Side-chain swaps in a minibinder against a HIT family hydrolase

The target, a HIT family hydrolase from Thermoprotei: MDCVFCKIVRHEGPAYVIYEDEYVIAILDKYPISKGHTLVMPKRHYRVITEMPDDELYHVIRVTKIVASAVIKALNAPGVRIVQNNGAEAGQVIFHVHFHVIPMTGHILGRHHLTDEEGREVSSLLSRTIKEMLSNRQSFKTCP

The starting minibinder, of 78 residues: QEELQKIDLSKVKSPEDFKELREILKELFKEQKEGEEGFDNFLELLDEISDEDVKEIARYYKKHGNFNMLFENSSYAQ

Predicted starting complex, target first:
């Protein structure tokens, strides 16, 4: 079987996309811990962070920050956890580099399937928030 | 378990080999985690990840005898 994230990058698998550019894609986690749990990843397949060229890593990190800001703004999240795991011993299951952006609302829901309704609602909200942030001169303060 | 320990992962190559490997891993996971929150999600993940990644999960289990780090906040590996 092929990499699930590579399939999503090629638009060959289901995903709720909240941001996409030439090098980076951000999607809702299919099994979120909390509302708005997002994955930010390079479009090219690198298994672990230590295999990434610096310039692509910097771009992925920049988008991770943009997504974190959007989660805080759109969901009124009092905190955001950012996690990137390398290797099974560190908890990595899918070997395509991805950064978790996890809203910390005080209610960790446990893992559940993201429903189509929830997916459309949350992805619409976050993608709109990101677009507004990037189109506004003052939103550039959240995307240096 | 003993069935997984007998498998030489370097020889798992055909679709049928991978299907068998996934079923073994799912049975082992059921024995350890059935009833816990997130159980169904991880079972589905074992069917969705790539053949290369399922080998890595098998390697982890052969070494550690459990799924603990992989299951903890295991939505796409957190």
């Amino acid at each position: 079987m092929d990499c699930v994230f590579c399939k999503i990058v090629r638009h060959e698998g289901p995903a709720y996309v909240i941001y996409e550019d030439e090098y980076v894609i951000a999607i809702l986690d299919k099994y979120p811990i909390s509302k708005g749990h997002t994955l930010v990843m390079p479009k090219r397949h690198y298994r672990v962070i230590t295999e990434m060229p610096d310039d692509e890593l910097y771009h992925v990190i920049r988008v991770t920050k943009i997504v974190a800001s959007a989660v805080i703004k759109a969901l009124n999240a009092p905190g955001v956890r950012i996690v990137q795991n390398n290797g099974a011993e560190a908890g990595q299951v899918i070997f395509h580099v991805h950064f978790h952006v996890i809203p910390m609302t005080g209610h960790i829901l446990g893992r559940h399937h993201l429903t189509d309704e929830e997916g459309r609602e949350v992805s619409s909200l976050l993608s709109r928030t990101i677009k507004e942030m990037l189109s506004n001169r003052q939103s550039f303060k959240t995307c240096p | 378990q003993e069935e997984l320990q007998k498998i030489d992962l370097s020889k798992v190559k055909s679709p049928e080999d991978f299907k068998e490997l996934r079923e073994i891993l799912k049975e082992l996971f059921k024995e350890q985690k059935e009833g816990e929150e997130g159980f169904d999600n991880f079972l589905e993940l074992l069917d969705e990840i790539s053949d290369e990644d399922v080998k890595e999960i098998a390697r982890y289990y052969k070494k550690h005898g459990n799924f603990n780090m992989l299951f903890e906040n295991s939505s796409y590996a957190q």

The site consisted largely of target loops. It included the N-terminus, the charged residues Lys30, Arg47 and Glu89, nonpolar surfaces at Tyr31, Val93 and Phe95, and the stretch from Leu109 to His113. The binder faced it with its third, fourth and fifth helices. All structures were computed rather than measured, so every effect on binding is a prediction. Each round applied several swaps to the working design, the best so far, and they were kept only if they improved on it.

1. Binding after Glu37Met/Glu48Gln/Ala77Gly/Gln78Met was predicted to be worse than that of the starting design. On the binder's third helix, Glu48 had formed a salt bridge with target Lys30, which the neutral glutamine only grazed. In the binder's tail, Gly77 gained a backbone hydrogen bond to target His100 and Met78 settled against target Val93, while position 37 kept its contact. The lost charge pair may have outweighed these gains.

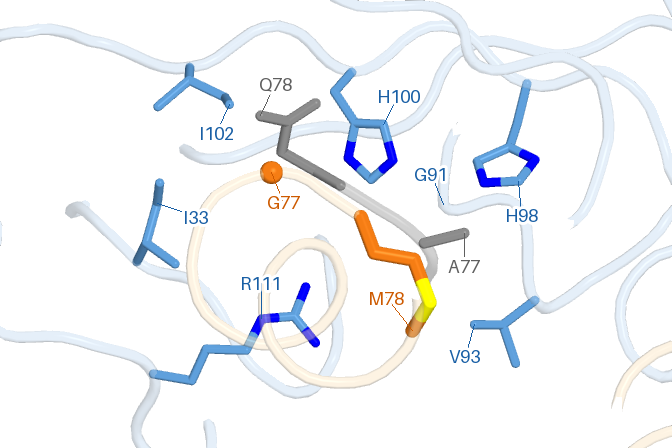
Gln78Met and Ala77Gly near target Val93 and His100, with old side chains in gray, new ones in orange and target residues in blue. Throughout, dashed lines are the polar contacts of just the one model drawn; the text counts only contacts that most of the models share.

2. The binder bearing Asn41Ile/Ser74Val/Tyr76Phe/Ala77Met was predicted to stick to the target better, and it became the working design. The pose shifted. Binder Ile41, on the third helix, retained the contacts with target Tyr31 and Arg111 and added His112 and His113, whose flat faces suit a nonpolar neighbor. Binder Val74 packed against target Arg111 and hydrogen-bonded to it through the backbone. Phe76 gave up the tyrosine's extensive packing, and Met77 only brushed target Arg81, so the gain plausibly arose around Arg111, although no swap was isolated.

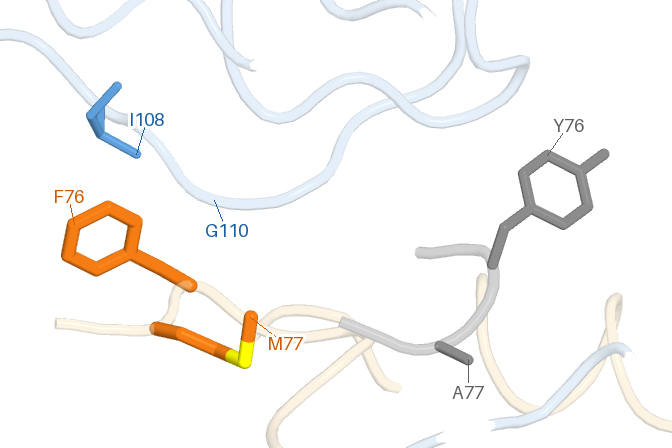
Tyr76Phe and Ala77Met near target Ile108 and Gly110, with the old binder laid onto the new pose.

3. Asp47Leu/Tyr60Trp/Asn73Met was predicted to weaken binding greatly. On the binder's fifth helix, Asn73 had hydrogen-bonded to target Asn85, Gly91 and Arg111, whereas methionine simply lay against Ala90 and Gly91. Binder Trp60 covered target Ala88 and Glu89 as tyrosine had, and Leu47 made no lasting contact. The lost hydrogen bonds or the larger ring could have been responsible.

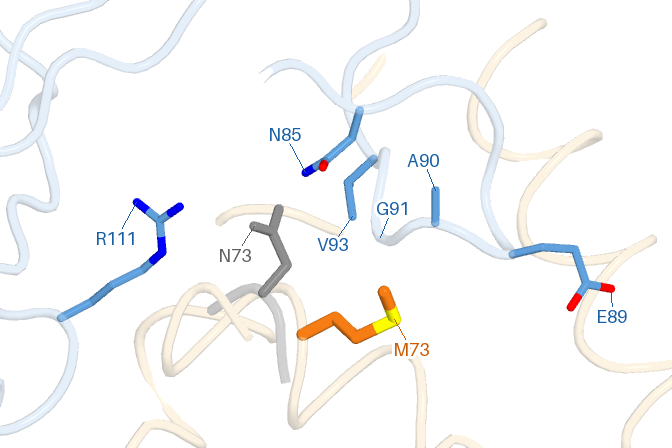
Asn73Met beside target Asn85, Ala90, Gly91 and Arg111.

4. Binding after Ile41Ser/Arg59Tyr/Tyr60Ser/Leu70Trp was predicted to be far worse than that of the working design. Of the isoleucine's target partners, Ser41 kept only Tyr31. On the binder's fourth helix, Tyr59 lost the salt bridge to target Glu89, and Ser60 scarcely reached Ala88 and Glu89. Binder Trp70 added contacts with target Gly91 and Gln92, but the pose moved. Shrinking two well-packed side chains probably cost more than the tryptophan returned.

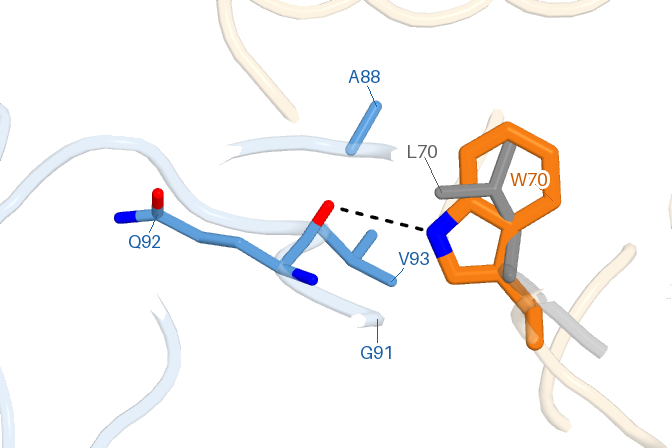
Leu70Trp against target Ala88, Gly91, Gln92 and Val93.

5. The binder bearing Glu48Asn/Asp53Thr/Lys63Tyr was predicted to stick far worse than the working design. It could not be placed reliably on the target, so its new contacts were unknown. Binder Glu48 had engaged target Lys30 and Tyr31, while Asp53, on the fourth helix, had paired with target Arg47 and hydrogen-bonded to the backbone of Phe95. Lys63 had only skimmed target Glu89, making removal of the two acids the likelier cause.

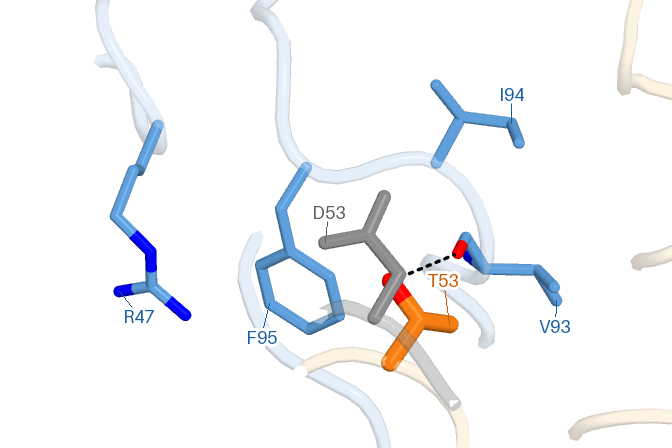
Asp53Thr near target Arg47, Val93, Ile94 and Phe95.

6. Phe18Lys/Glu34Lys was predicted to have essentially no effect on binding, and was not kept. Neither binder position, one in the second helix and one in a loop, touched the target consistently before or after. Some contacts of binder Asp51 and Asp53 changed, but the added positive charge had no evident partner.

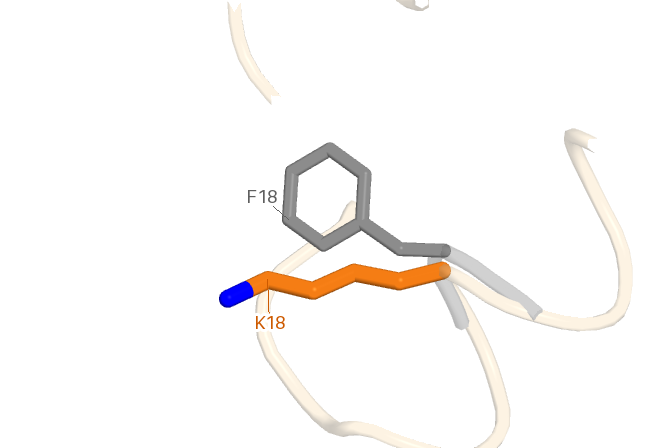
Phe18Lys, with no target residue close enough to be drawn.

7. Binding after Glu52Arg/Tyr60Phe was predicted to be on par with that of the working design. Binder Phe60 rested on target Ala88 and Glu89 just as tyrosine had, suggesting that the hydroxyl was dispensable. Binder Arg52 exchanged a salt bridge with target Arg47 for a like-charge approach, yet still packed against it. That bridge may have mattered little, or new contacts elsewhere may have compensated.

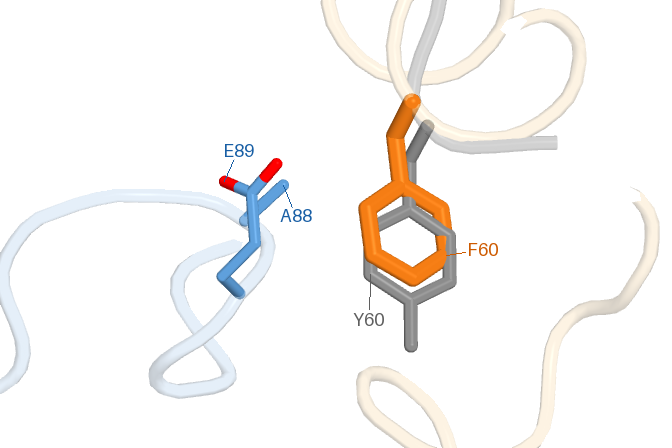
Tyr60Phe over target Ala88 and Glu89.

8. The binder bearing Glu34Lys/Glu56Thr/Ser75Ile was predicted to stick better, and all three swaps were carried forward. On the binder's fourth helix, Thr56 replaced a salt bridge to target Arg47 with a hydrogen bond and kept the packing on Phe95. Threonine offers a hydroxyl and a methyl group, which suits such a mixed surface. Binder Ile75 formed a backbone-to-backbone hydrogen bond with target Arg111, where serine had made no stable contact. Lys34 stayed clear of the target, so the other two swaps were the more probable contributors.

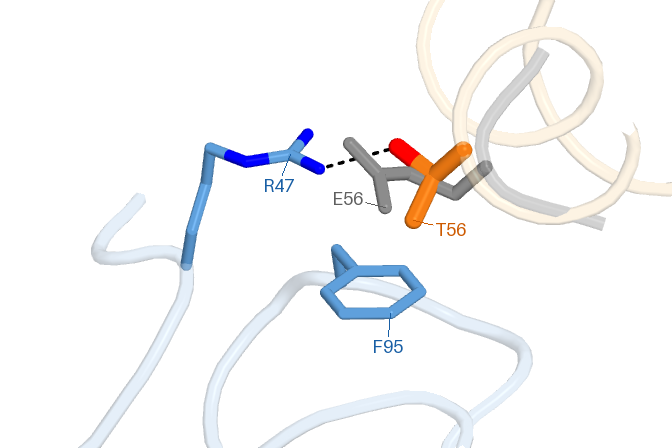
Glu56Thr beside target Arg47 and Phe95.

9. Asp51Gln/Asp53Ala/Lys63Asn was predicted to weaken binding severely. All three swaps lay on the binder's fourth helix. Gln51 lost the aspartate's hydrogen bonds and packing with target Met1, Ala53 lost both Arg47 and Phe95, and Asn63 lost the salt bridge that lysine now made with Glu89. Polar anchors thus vanished along the helix, and their separate costs could not be resolved.

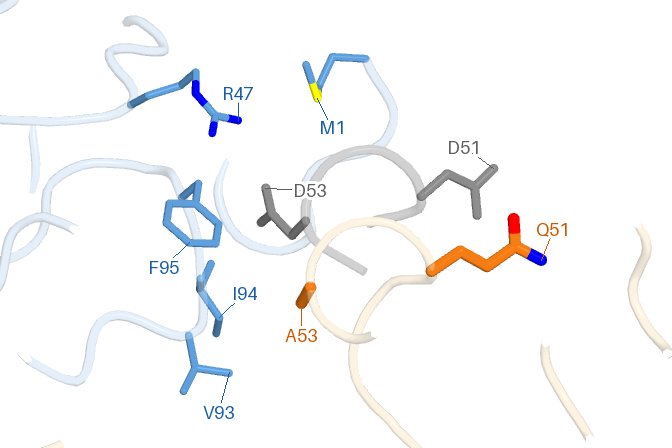
Asp53Ala and Asp51Gln near target Met1, Arg47 and Phe95.

10. Binding after Tyr60His/Lys63Asn was predicted to be worse than that of the working design. Binder His60 preserved the packing on target Ala88 and Glu89 and added a hydrogen bond to Glu89, but the short, neutral Asn63 again failed to engage that acid. The hydrogen bond may have been a poor substitute for the charge pair, or the smaller ring a poorer cover.

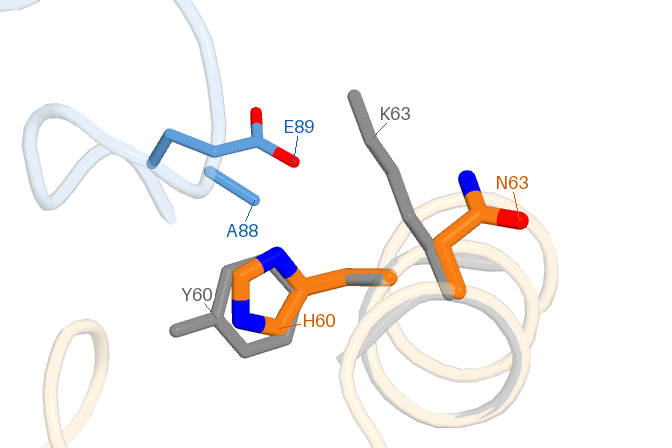
Tyr60His and Lys63Asn at target Ala88 and Glu89.

11. The binder bearing Glu37Lys/Asp51Asn/Glu52Asp/Met77Ala was predicted to stick far worse than the working design. By this stage binder Met77 lay against target Val83, His100 and Ile102, with a backbone hydrogen bond to Arg81, and alanine retained none of this. Binder Asn51 let go of target Met1 for a backbone hydrogen bond to Asp2, and the shorter Asp52 hardly reached Arg47. A new hydrogen bond from binder Lys37 to the backbone of target Leu109 apparently could not offset these losses.

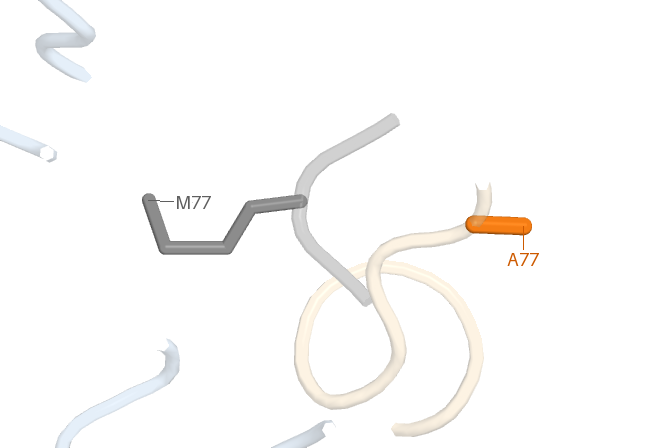
Met77Ala, with the old binder laid onto the new pose and no target residue close enough to be drawn.

12. Glu48Lys/Thr56Ile was predicted to weaken binding greatly. Binder Lys48 still hydrogen-bonded to target Tyr31, but the charge reversal ended the salt bridge with Lys30, and the packing on Tyr31 also went. Binder Ile56 stayed on target Phe95 but had no hydroxyl for Arg47. Each swap removed a polar partner from a basic target residue, which probably explained the decline.

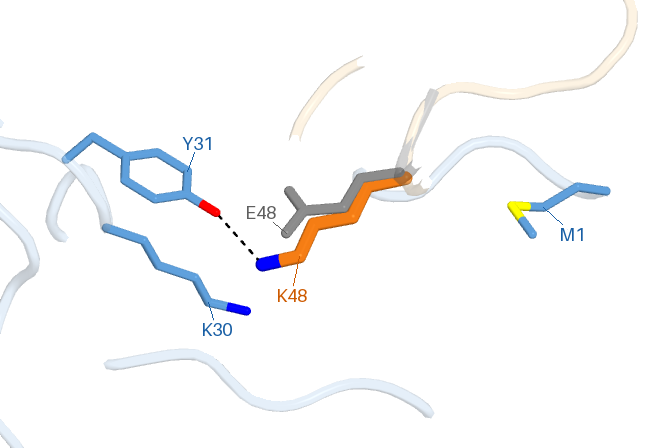
Glu48Lys near target Met1, Lys30 and Tyr31.

13. Binding after Val54Leu/Asn73Met was predicted to be better, and this variant became the working design. Binder Leu54, like the valine before it, had no persistent target contact. Met73 packed along target Glu89, Ala90 and Gly91, which asparagine had been only grazing. The same swap had featured in the large predicted loss of round 3, but with different companions, and when Asn73 still had hydrogen bonds to lose. With those already gone, a long nonpolar side chain plausibly covered this surface better.

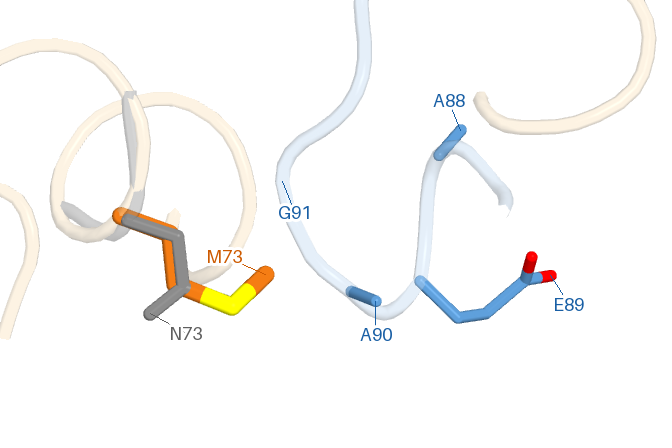
Asn73Met along target Ala88, Glu89, Ala90 and Gly91.

14. The binder bearing Glu37Lys/Lys55Leu was predicted to stick about as well as the working design, which was retained. From a binder loop, Lys37 packed against target Leu109 and hydrogen-bonded to its backbone, while Leu55 remained out of contact. The new bond brought no evident benefit, perhaps because water competes readily at the rim of an interface.

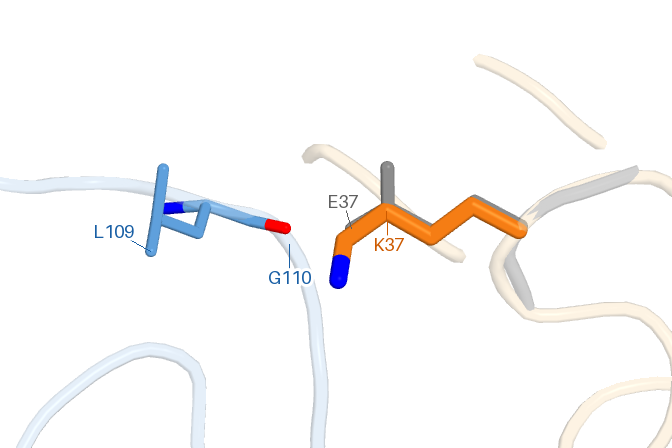
Glu37Lys beside target Leu109 and Gly110.

15. Phe39Val/Met73Asn/Phe76Tyr/Met77Ala was predicted to weaken binding. Binder Asn73 kept only target Gly91, and Tyr76 kept Gly110 but lost Leu109. Ala77 merely skimmed the patch where methionine had packed against target Ile33, Val83, His100, Ile102 and Arg111. Binder position 39 had no regular contact in either form, so reduced nonpolar packing near the binder's C-terminus was the likely cause.

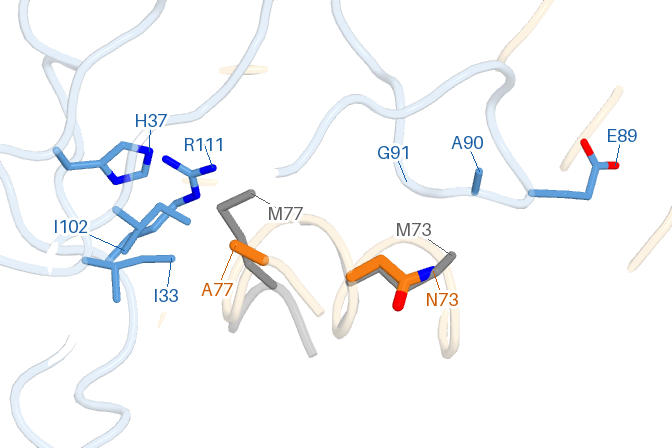
Met77Ala and Met73Asn near target Ile33, Ala90, Gly91, Ile102 and Arg111.

16. Binding after Glu37Lys/Thr56Val/Met69Ser/Met77Ala was predicted to be worse than that of the working design. Binder Val56, shaped like threonine but lacking its hydroxyl, kept target Phe95 and lost the hydrogen bond to Arg47. Ala77 held the backbone bond to target Arg81 but none of the packing, which suggested that the side chain itself mattered. Binder positions 37 and 69 were marginal before and after.

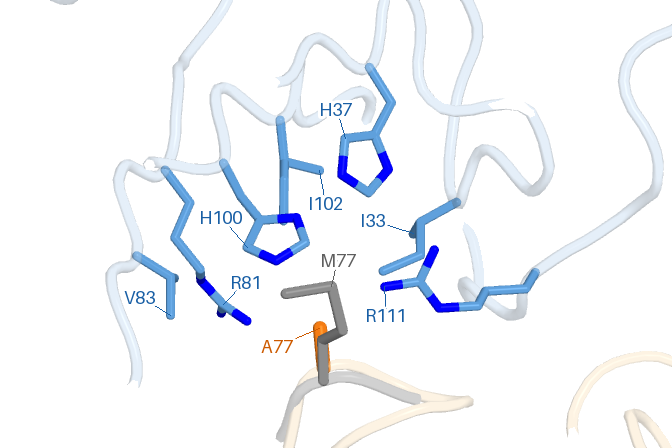
Met77Ala near target Ile33, Arg81, Val83, His100 and Ile102.

17. The binder bearing Glu37Lys/Leu45Ile was predicted to stick about as well as the working design, and was not adopted. Binder Lys37 again engaged target Leu109, and Ile45, on the third helix, added target Val93 to the leucine's contact with Tyr31. These extra contacts did not explain the unchanged outcome, though either aliphatic residue seemed acceptable.

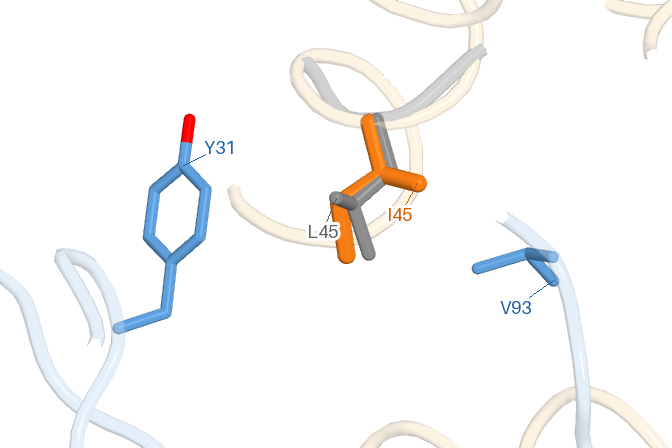
Leu45Ile against target Tyr31 and Val93.

The best design overall came from round 13 and carried the swaps of rounds 2, 8 and 13. It was predicted to bind far better than the starting design, with a confidently modelled interface.

Its sequence: QEELQKIDLSKVKSPEDFKELREILKELFKEQKKGEEGFDIFLELLDEISDEDLKTIARYYKKHGNFNMLFEMVIFMQ

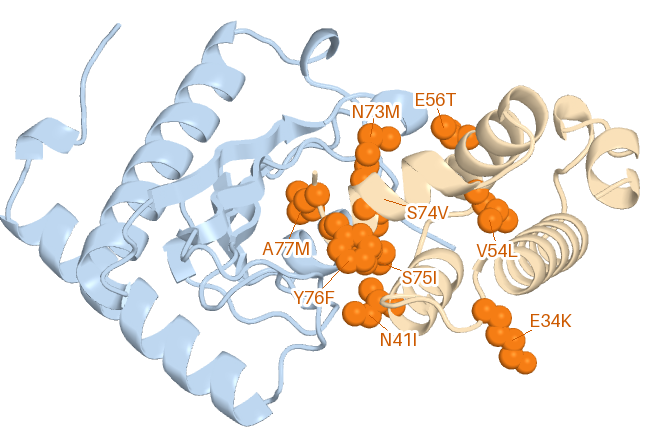
The whole final complex, with the target in pale blue, the binder in pale orange and side chains that differ from the start as orange spheres.

Because swaps were always combined, the preferences of individual positions remained inferences. The predictions favored acids at binder positions 48 and 53, facing target Lys30 and Arg47, with Asp51 at the target's N-terminus and Lys63 opposite Glu89. They also favored Thr56, which served both target Arg47 and Phe95. Binder Glu44 and His64 supplied further hydrogen bonds but were never varied.

For packing, the predictions favored binder Ile41 against target Tyr31 and Arg111 to His113, tyrosine or phenylalanine at binder position 60 over target Ala88 and Glu89, and Leu70 and Met73 around target Gly91. Binder Val74 and Ile75 held target Arg111 through their backbones, Phe76 covered Leu109 and Gly110, and Met77 filled the largely nonpolar patch around Val83 and Ile102. Changes at binder positions 18, 37, 45 and 55 appeared to offer little. The swaps to avoid, on these predictions, were those that removed the charges at binder positions 48, 51, 53 and 63, took the hydroxyl from position 56, or cut positions 41, 60 and 77 down to small side chains.